Side-chain substitutions in a nanobody against a MaoC-like protein

The target is a MaoC-like domain-containing protein from Pseudomonadota.

Target sequence: MTQPLPPIRIGDTLPACEIRITQDMIDVYAAISGDFNPIHVDAQVAAASAFGGTIAHGCIPMEPVFQSIMRWRNSEALPPDTAIRLRYRAPSRPGDVIRSEASVRSERQLEGRRLIEIGFVCLNQRDERVIDGECELTP

Starting nanobody, numbered sequentially along the chain: QLQLVESGGGLVQAGGSMRLSCAASGFIYDSVVGWHRQAPGKQRELVAKIFLSLTIYDDSVKGRFTISRDNTKNTVYLQMNSLKVEDTAVYYCAALLAKRGEKSTYWGQGTQVTVSS

This is the structural model for those sequences.
């Protein structure tokens, strides 16, 4: 049996996690999501675009945040009620390494349930912000 | 060629639990990995799949089954709780990979899960 998780406190930091983005990941995500926009999957169209190459779907650079939450809760899956609000700041490209920085921002009660708000940012290998946002979950 | 090897199947009583493992011979982090099952006389059906942290479940198993992965071992798991006789099937691991724009699907040999009343 695992030990009980420590109490959650405002200001607690989550473990940092990272992902290296690959074109293979992007192509697989296109297949499962149905989002085949050429900017993601067509090298020639993407190279001619303002981006100069393919870019990842927005949810792929979010992966380190999900891993941070799962490590923090010692869980194999995200809580089923996890709600996410995010803002895209910059594209992510094949070869980029995206890392998470996340912390407990607040807590509240809703219909007898405790909801924890996690604030997060995703940064690339040049310390540029690619995503920031919040998620709410039931601990 | 990627090889997938399932393990963990067997006989279990209804209401019980069982954990299946799918060990991959190569890197699967950037692939979709899923579990499918085929009961006697029925078509193979999706049970659950995972890509990165995104999970998708068939409605018949939601809340009872959990798919997860351990990337350090190149292994995907299916935790099956509250098992029912209708969960009896051969369970197959499958992986969808993209390689230079070409998608390939690889299947394991299957592992039998039998749920007795």

Every structure described here, and every gain, loss or lack of change in binding, is a computational estimate rather than a measurement.

Round 1 tests Y29G/L97I, and the variant is likely to bind the target about as well as the starting design. In CDR1, binder Tyr29 rests against target Met25, whereas glycine has no side chain and keeps no steady contact. In CDR3, leucine and isoleucine at position 97 both just graze target Val28. The tyrosine's packing seems dispensable, although the two substitutions could offset each other. The starting design remains the reference, meaning the best design so far, on which each new variant is built.

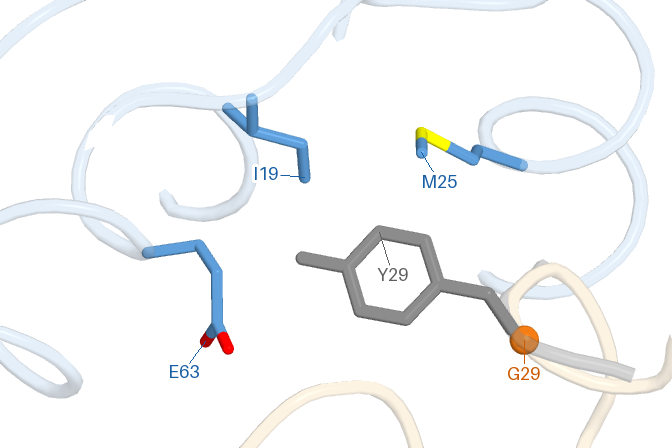
Y29G beside target Ile19, Met25 and Glu63, with the old side chain in gray, the new residue in orange and the target's residues in blue. These views use one predicted model apiece and draw its polar contacts as dashes; the text follows the consensus of the predictions, so the two can differ.

Round 2 tests L52W/A98G, which is predicted to be very harmful to binding. In the reference, CDR2 Leu52 lies against target Ile19 and Glu63, and CDR3 Ala98 against target Asp27. The variant cannot be placed reliably on the target, so its contacts are unknown. Tryptophan may be too bulky for the leucine's space, and glycine may loosen CDR3, but the pair does not tell us which matters. Neither is kept.

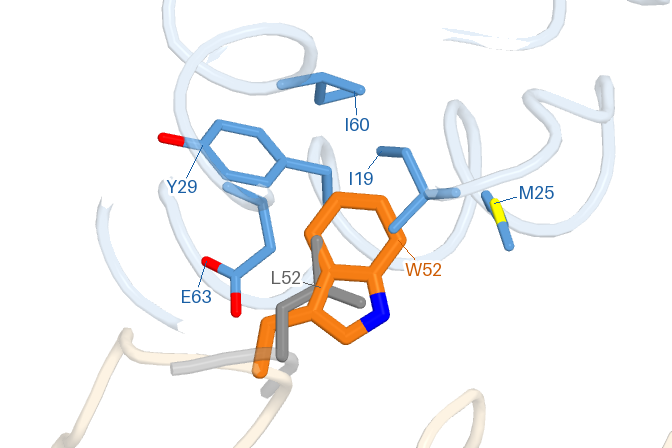
L52W with target Ile19, Met25, Tyr29, Ile60 and Glu63.

Round 3 compares K103L with the reference, and the computed outcome is strongly positive for binding. Both the old lysine and the new leucine in CDR3 sit against target Ala31. Alanine offers only a methyl group, so a nonpolar partner probably suits it better than a charged one that prefers to stay in water. Elsewhere, binder Asp30 gains contact with target Asp24, and binder Ala98 leaves target Asp27. The K103L variant becomes the reference.

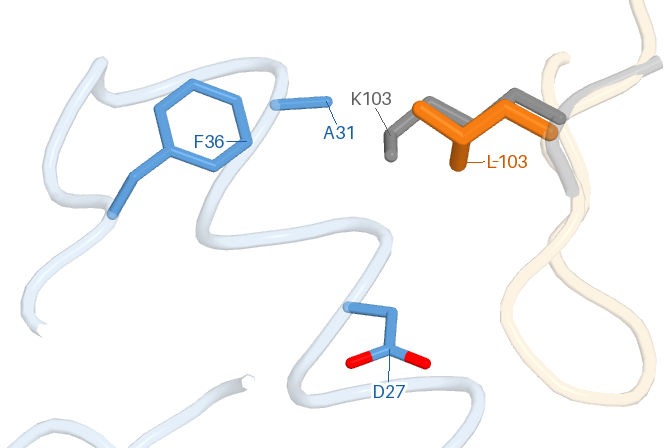
K103L with target Asp27, Ala31 and Phe36.

In round 4, the L52H variant is likely to bind far less avidly than the reference. Binder Leu52 touches target Ile19 and Glu63, while histidine keeps Glu63 but trades Ile19 for Met25. The effects spread: binder Tyr29 leaves target Ile19 and Met25 to hydrogen bond with Glu63, binder Lys49 and Leu54 meet target Ile32, and binder Asp30 loses a hydrogen bond to target Thr22. A polar ring appears to be a poor replacement for leucine beside a nonpolar isoleucine, and Leu52 stays.

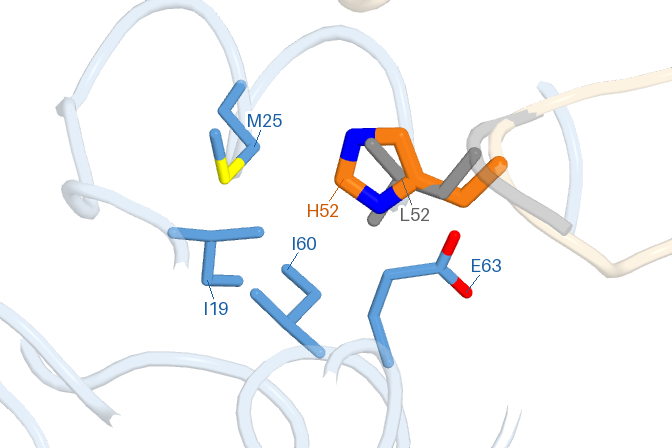
L52H with target Ile19, Met25, Ile60 and Glu63.

Round 5 tests Y29G/L97T, which is predicted to benefit binding. In the current reference, binder Tyr29 lies against target Ile19 and Met25 and hydrogen bonds to Gln67, and glycine gives all of this up. Binder Thr97 only brushes target Val28, as leucine does. These contacts do not explain the gain. Nor can we credit threonine by comparison with round 1, because the reference has since acquired Leu103. Both substitutions are carried forward.

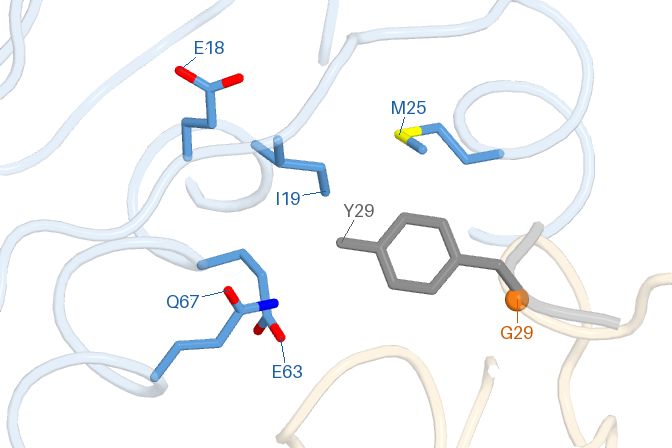
Y29G with target Glu18, Ile19, Met25, Glu63 and Gln67.

Round 6 sets L96R against the new reference, and the computed outcome is negative for binding. CDR3 Leu96 lightly touches target Val28, Ala31 and Ile32, a nonpolar face of a helix. Arginine still grazes Val28 and Ala31 but loses Ile32, while binder Leu103 gains contact with target Val28. A plausible cost is bringing a charge to a surface with nothing to pair it with. Leu96 is retained.

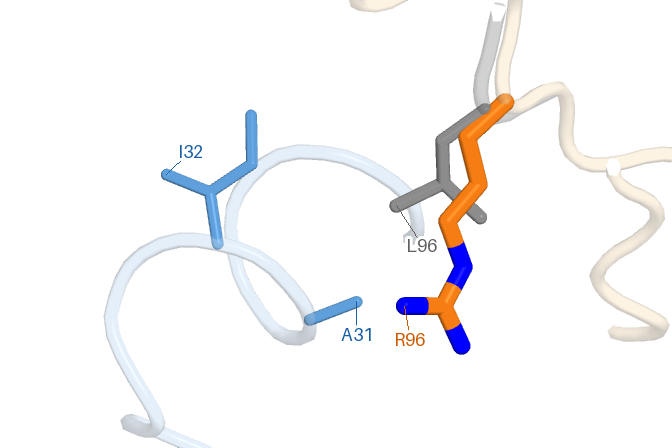
L96R with target Ala31 and Ile32.

In round 7, the L103R variant is expected to bind much less avidly than the reference. Binder Leu103 sits against target Ala31, but arginine only skims Ala31 and Phe36, and binder Ala98 loses contact with target Asp24. As with the original lysine, a long, positively charged side chain seems ill suited to this nonpolar spot. The reference stands.

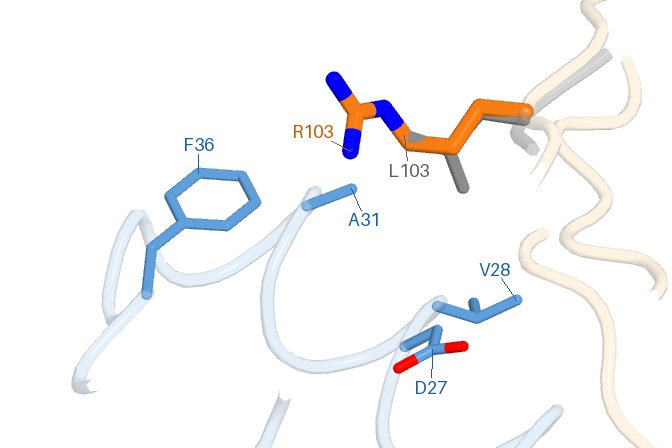
L103R with target Asp27, Val28, Ala31 and Phe36.

Round 8 tests L103D, and its modelled effect on binding is severely harmful. Aspartate loses the leucine's contact with target Ala31 and finds no steady partner. Binder Leu54 also shifts from target Phe66 to target Tyr29, and binder Ala98 leaves target Asp24. Since lysine, arginine and aspartate all fall far short of leucine, position 103 appears to need nonpolar packing more than a charge of either sign. Leu103 stays.

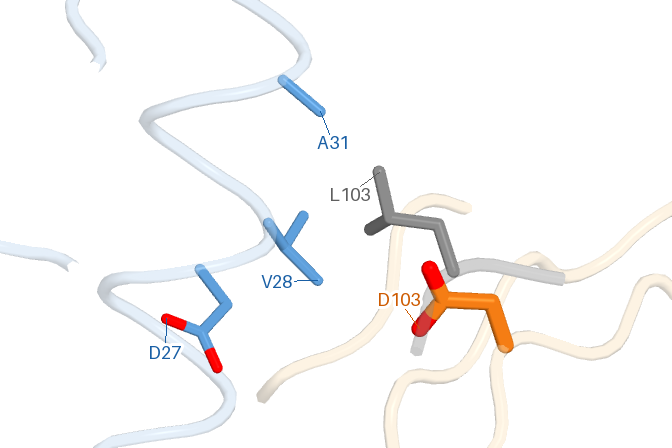
L103D with target Asp27, Val28 and Ala31.

Round 9 compares D30Y with the reference, and the computed outcome is negative for binding. CDR1 Asp30 hydrogen bonds to target Thr22 and lies against Thr22 and Met25, although it is close to the like charge of target Asp24. Tyrosine removes that repulsion and touches target Ile19 and Met25, but loses Thr22. Binder Arg100 gains a backbone hydrogen bond with target Asp24, and binder Leu103 reaches target Val28. The link to Thr22 may be worth more than these additions, and Asp30 is kept.

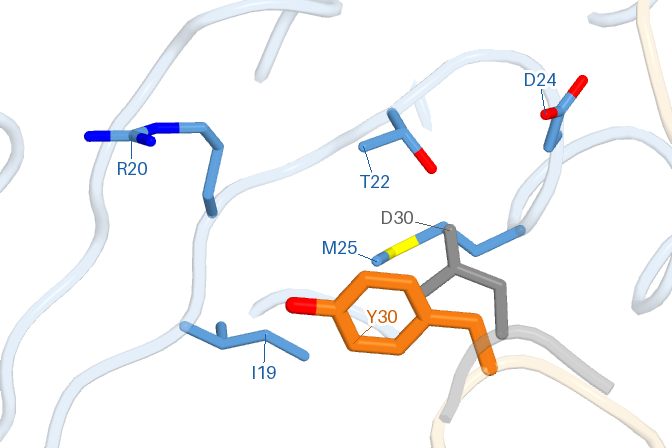
D30Y with target Ile19, Arg20, Thr22, Asp24 and Met25.

In round 10, the D30K/L52H variant is likely to bind far less avidly than the reference. It replaces both the aspartate bonded to target Thr22 and the leucine against target Ile19 and Glu63, and no dependable model of the complex results. L52H is already very damaging alone in round 4, so we learn little about lysine at position 30. Both substitutions are dropped.

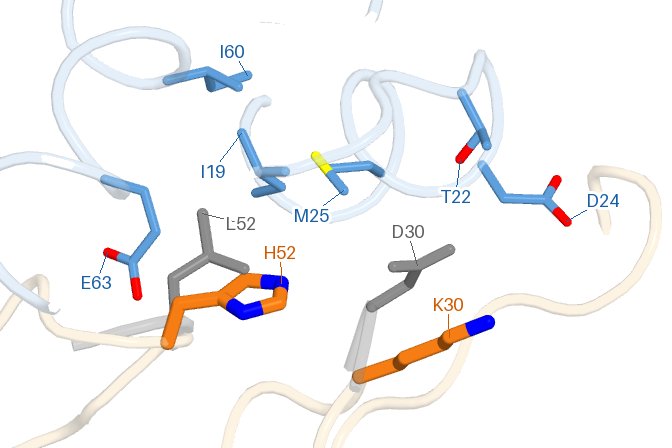
D30K/L52H with target Ile19, Thr22, Asp24, Met25, Ile60 and Glu63.

Round 11 tests I56S, which is predicted to be inconsequential for binding. Neither isoleucine nor serine at this CDR2 position holds a lasting contact with the target, which probably explains why a marked change in size and polarity is tolerated. The reference keeps Ile56.

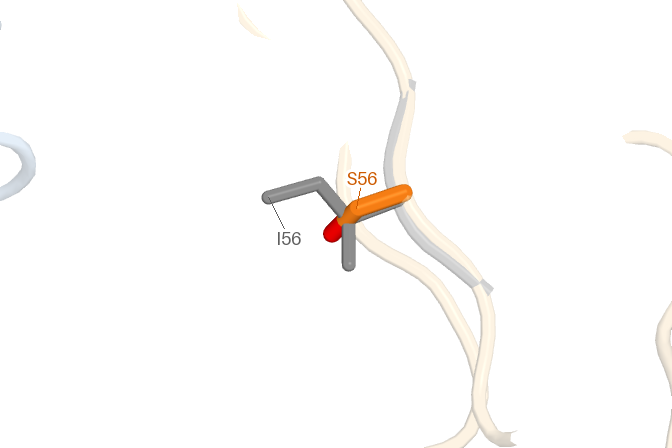
I56S, with no target residue near enough to be drawn.

Round 12 sets F51V against the reference, and the computed outcome is strongly negative for binding. CDR2 Phe51 nestles among target Met25, Val28, Tyr29 and Ile32, whose spacing puts them on one face of a helix. With valine, the binder has no trustworthy placement. Valine is also nonpolar, so the likely problem is that it is too small to cover the surface that the ring spans. Phe51 stays.

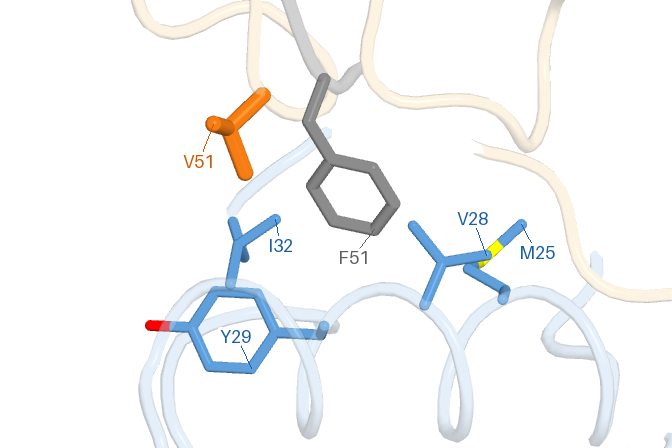
F51V with target Met25, Val28, Tyr29 and Ile32.

In round 13, the D30E/S53R variant is expected to bind much less avidly than the reference. Binder Glu30 preserves the aspartate's contacts, including the hydrogen bond to target Thr22. In CDR2, Arg53 keeps the serine's backbone hydrogen bond to target Glu63 and its contact with Phe66 and Met70, but its side chain merely leans on Glu63 where serine's forms a hydrogen bond. Binder Arg100 adds a backbone hydrogen bond with target Asp24. The lost serine bond is a reasonable suspect, though neither substitution is tested alone. The reference is unchanged.

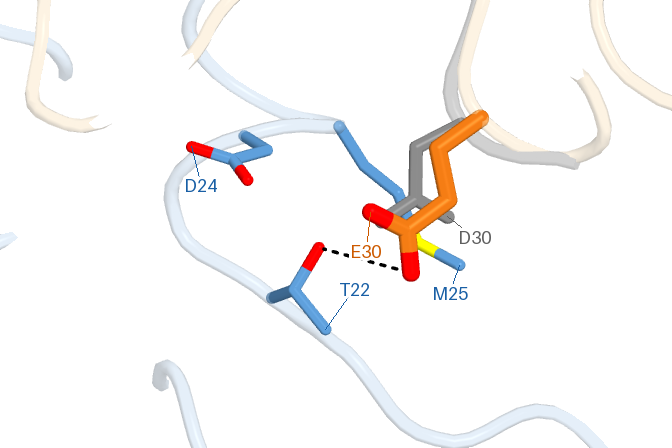
D30E with target Thr22, Asp24 and Met25.

Round 14 tests S31A, and its modelled effect on binding is negligible. Serine and alanine at this CDR1 position both just brush target Val28, so the hydroxyl seems to contribute little to the interface. The reference keeps Ser31.

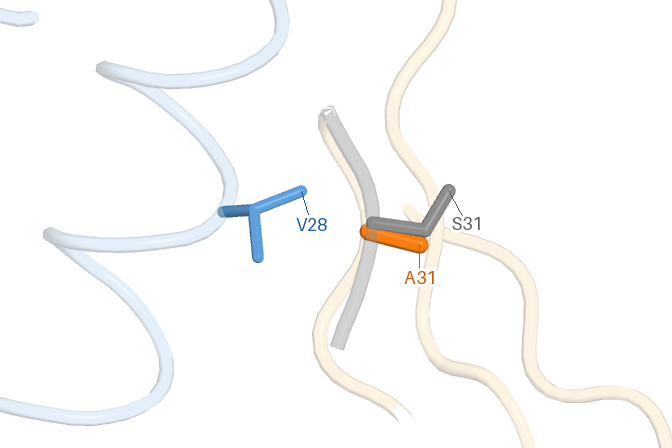
S31A with target Val28.

Round 15 compares F51S with the reference, and the computed outcome is sharply negative for binding. A small polar side chain replaces the ring that covers target Met25, Val28, Tyr29 and Ile32, and again the complex cannot be modelled with confidence. Together with F51V, this suggests that the position needs a large nonpolar surface. Phe51 is retained.

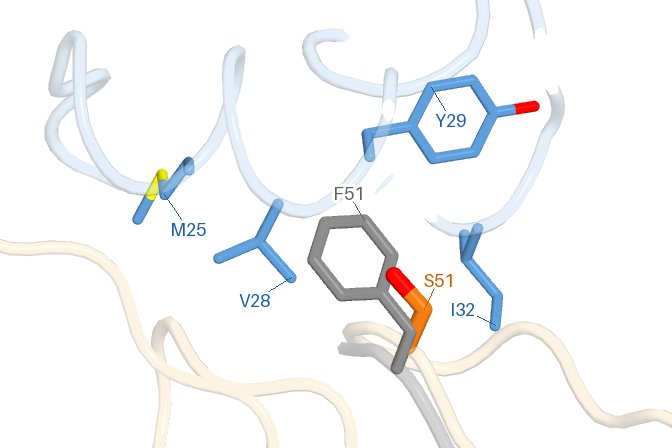
F51S with target Met25, Val28, Tyr29 and Ile32.

In round 16, the D30R variant is likely to bind far less avidly than the reference. Arginine still lies against target Thr22 and Met25, but it loses the aspartate's hydrogen bond to Thr22 and forms no salt bridge with target Asp24. As with tyrosine, relieving the charge repulsion apparently does not repay the loss of a short, well-placed hydrogen bond acceptor. Asp30 stays.

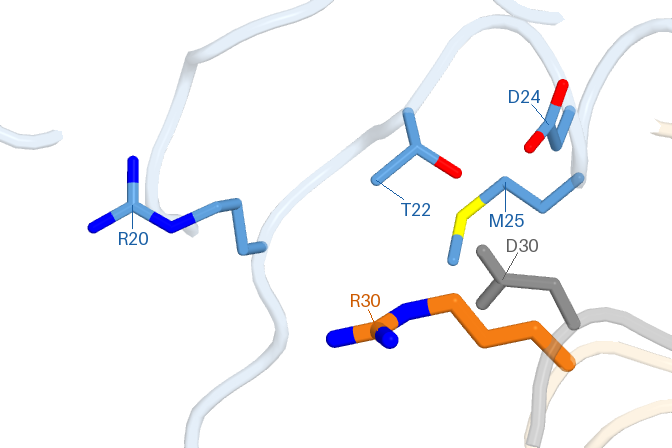
D30R with target Arg20, Thr22, Asp24 and Met25.

Round 17 tests V32E, which is predicted to be beneficial for binding. CDR1 Val32 touches target Val28 and Ile32, while glutamate keeps only Ile32, and binder framework Ser68 loses its hydrogen bond to target Glu76. The contacts do not account for this improvement. The V32E variant becomes the reference.

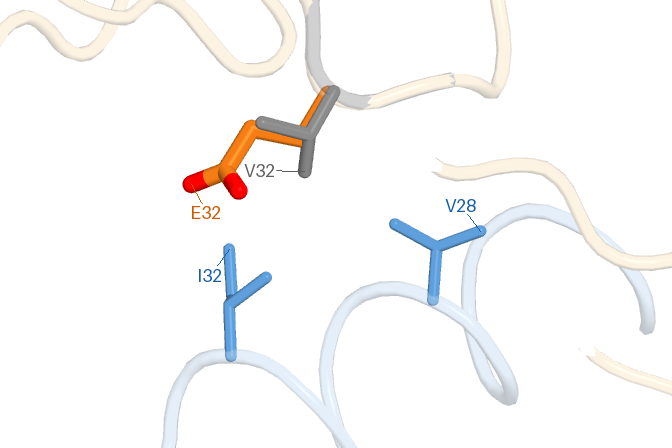
V32E with target Val28 and Ile32.

The best design overall carries Y29G/V32E/L97T/K103L. It is predicted to bind far better than the starting nanobody, and its interface is modelled with confidence.

Final sequence: QLQLVESGGGLVQAGGSMRLSCAASGFIGDSEVGWHRQAPGKQRELVAKIFLSLTIYDDSVKGRFTISRDNTKNTVYLQMNSLKVEDTAVYYCAALTAKRGELSTYWGQGTQVTVSS

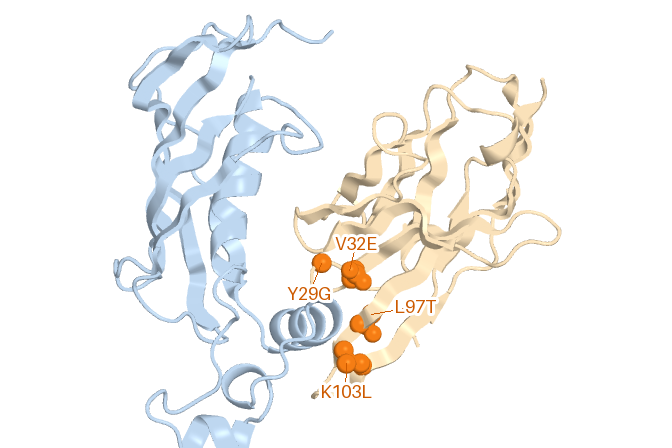
The whole final complex, with the target in pale blue, the binder in pale orange and the side chains that differ from the start as orange spheres.

Against this target, the predictions favor nonpolar side chains along the helix face from Met25 to Ile32. Binder position 51 does best with the large phenylalanine ring over target Met25, Val28, Tyr29 and Ile32, and position 103 with leucine against target Val28 and Ala31. Position 52 likewise favors leucine, beside target Ile19 and Glu63.

Around this core, the predictions favor short polar side chains: binder Asp30 bonded to target Thr22 and, less certainly, binder Ser53 bonded to target Glu63. Binder Leu54 against target Phe66, and the salt bridge from framework Arg19 to target Glu76, belong to the modelled interface but are untested. Binder Glu32 and the pairing of Gly29 with Thr97 are favored for unclear reasons, while positions 31 and 56 tolerate the substitutions tried.

The predictions argue against shrinking binder Phe51, putting histidine at 52, placing a charge at 103 or arginine at 96, and exchanging Asp30 for a bulky residue that gives up the hydrogen bond to target Thr22.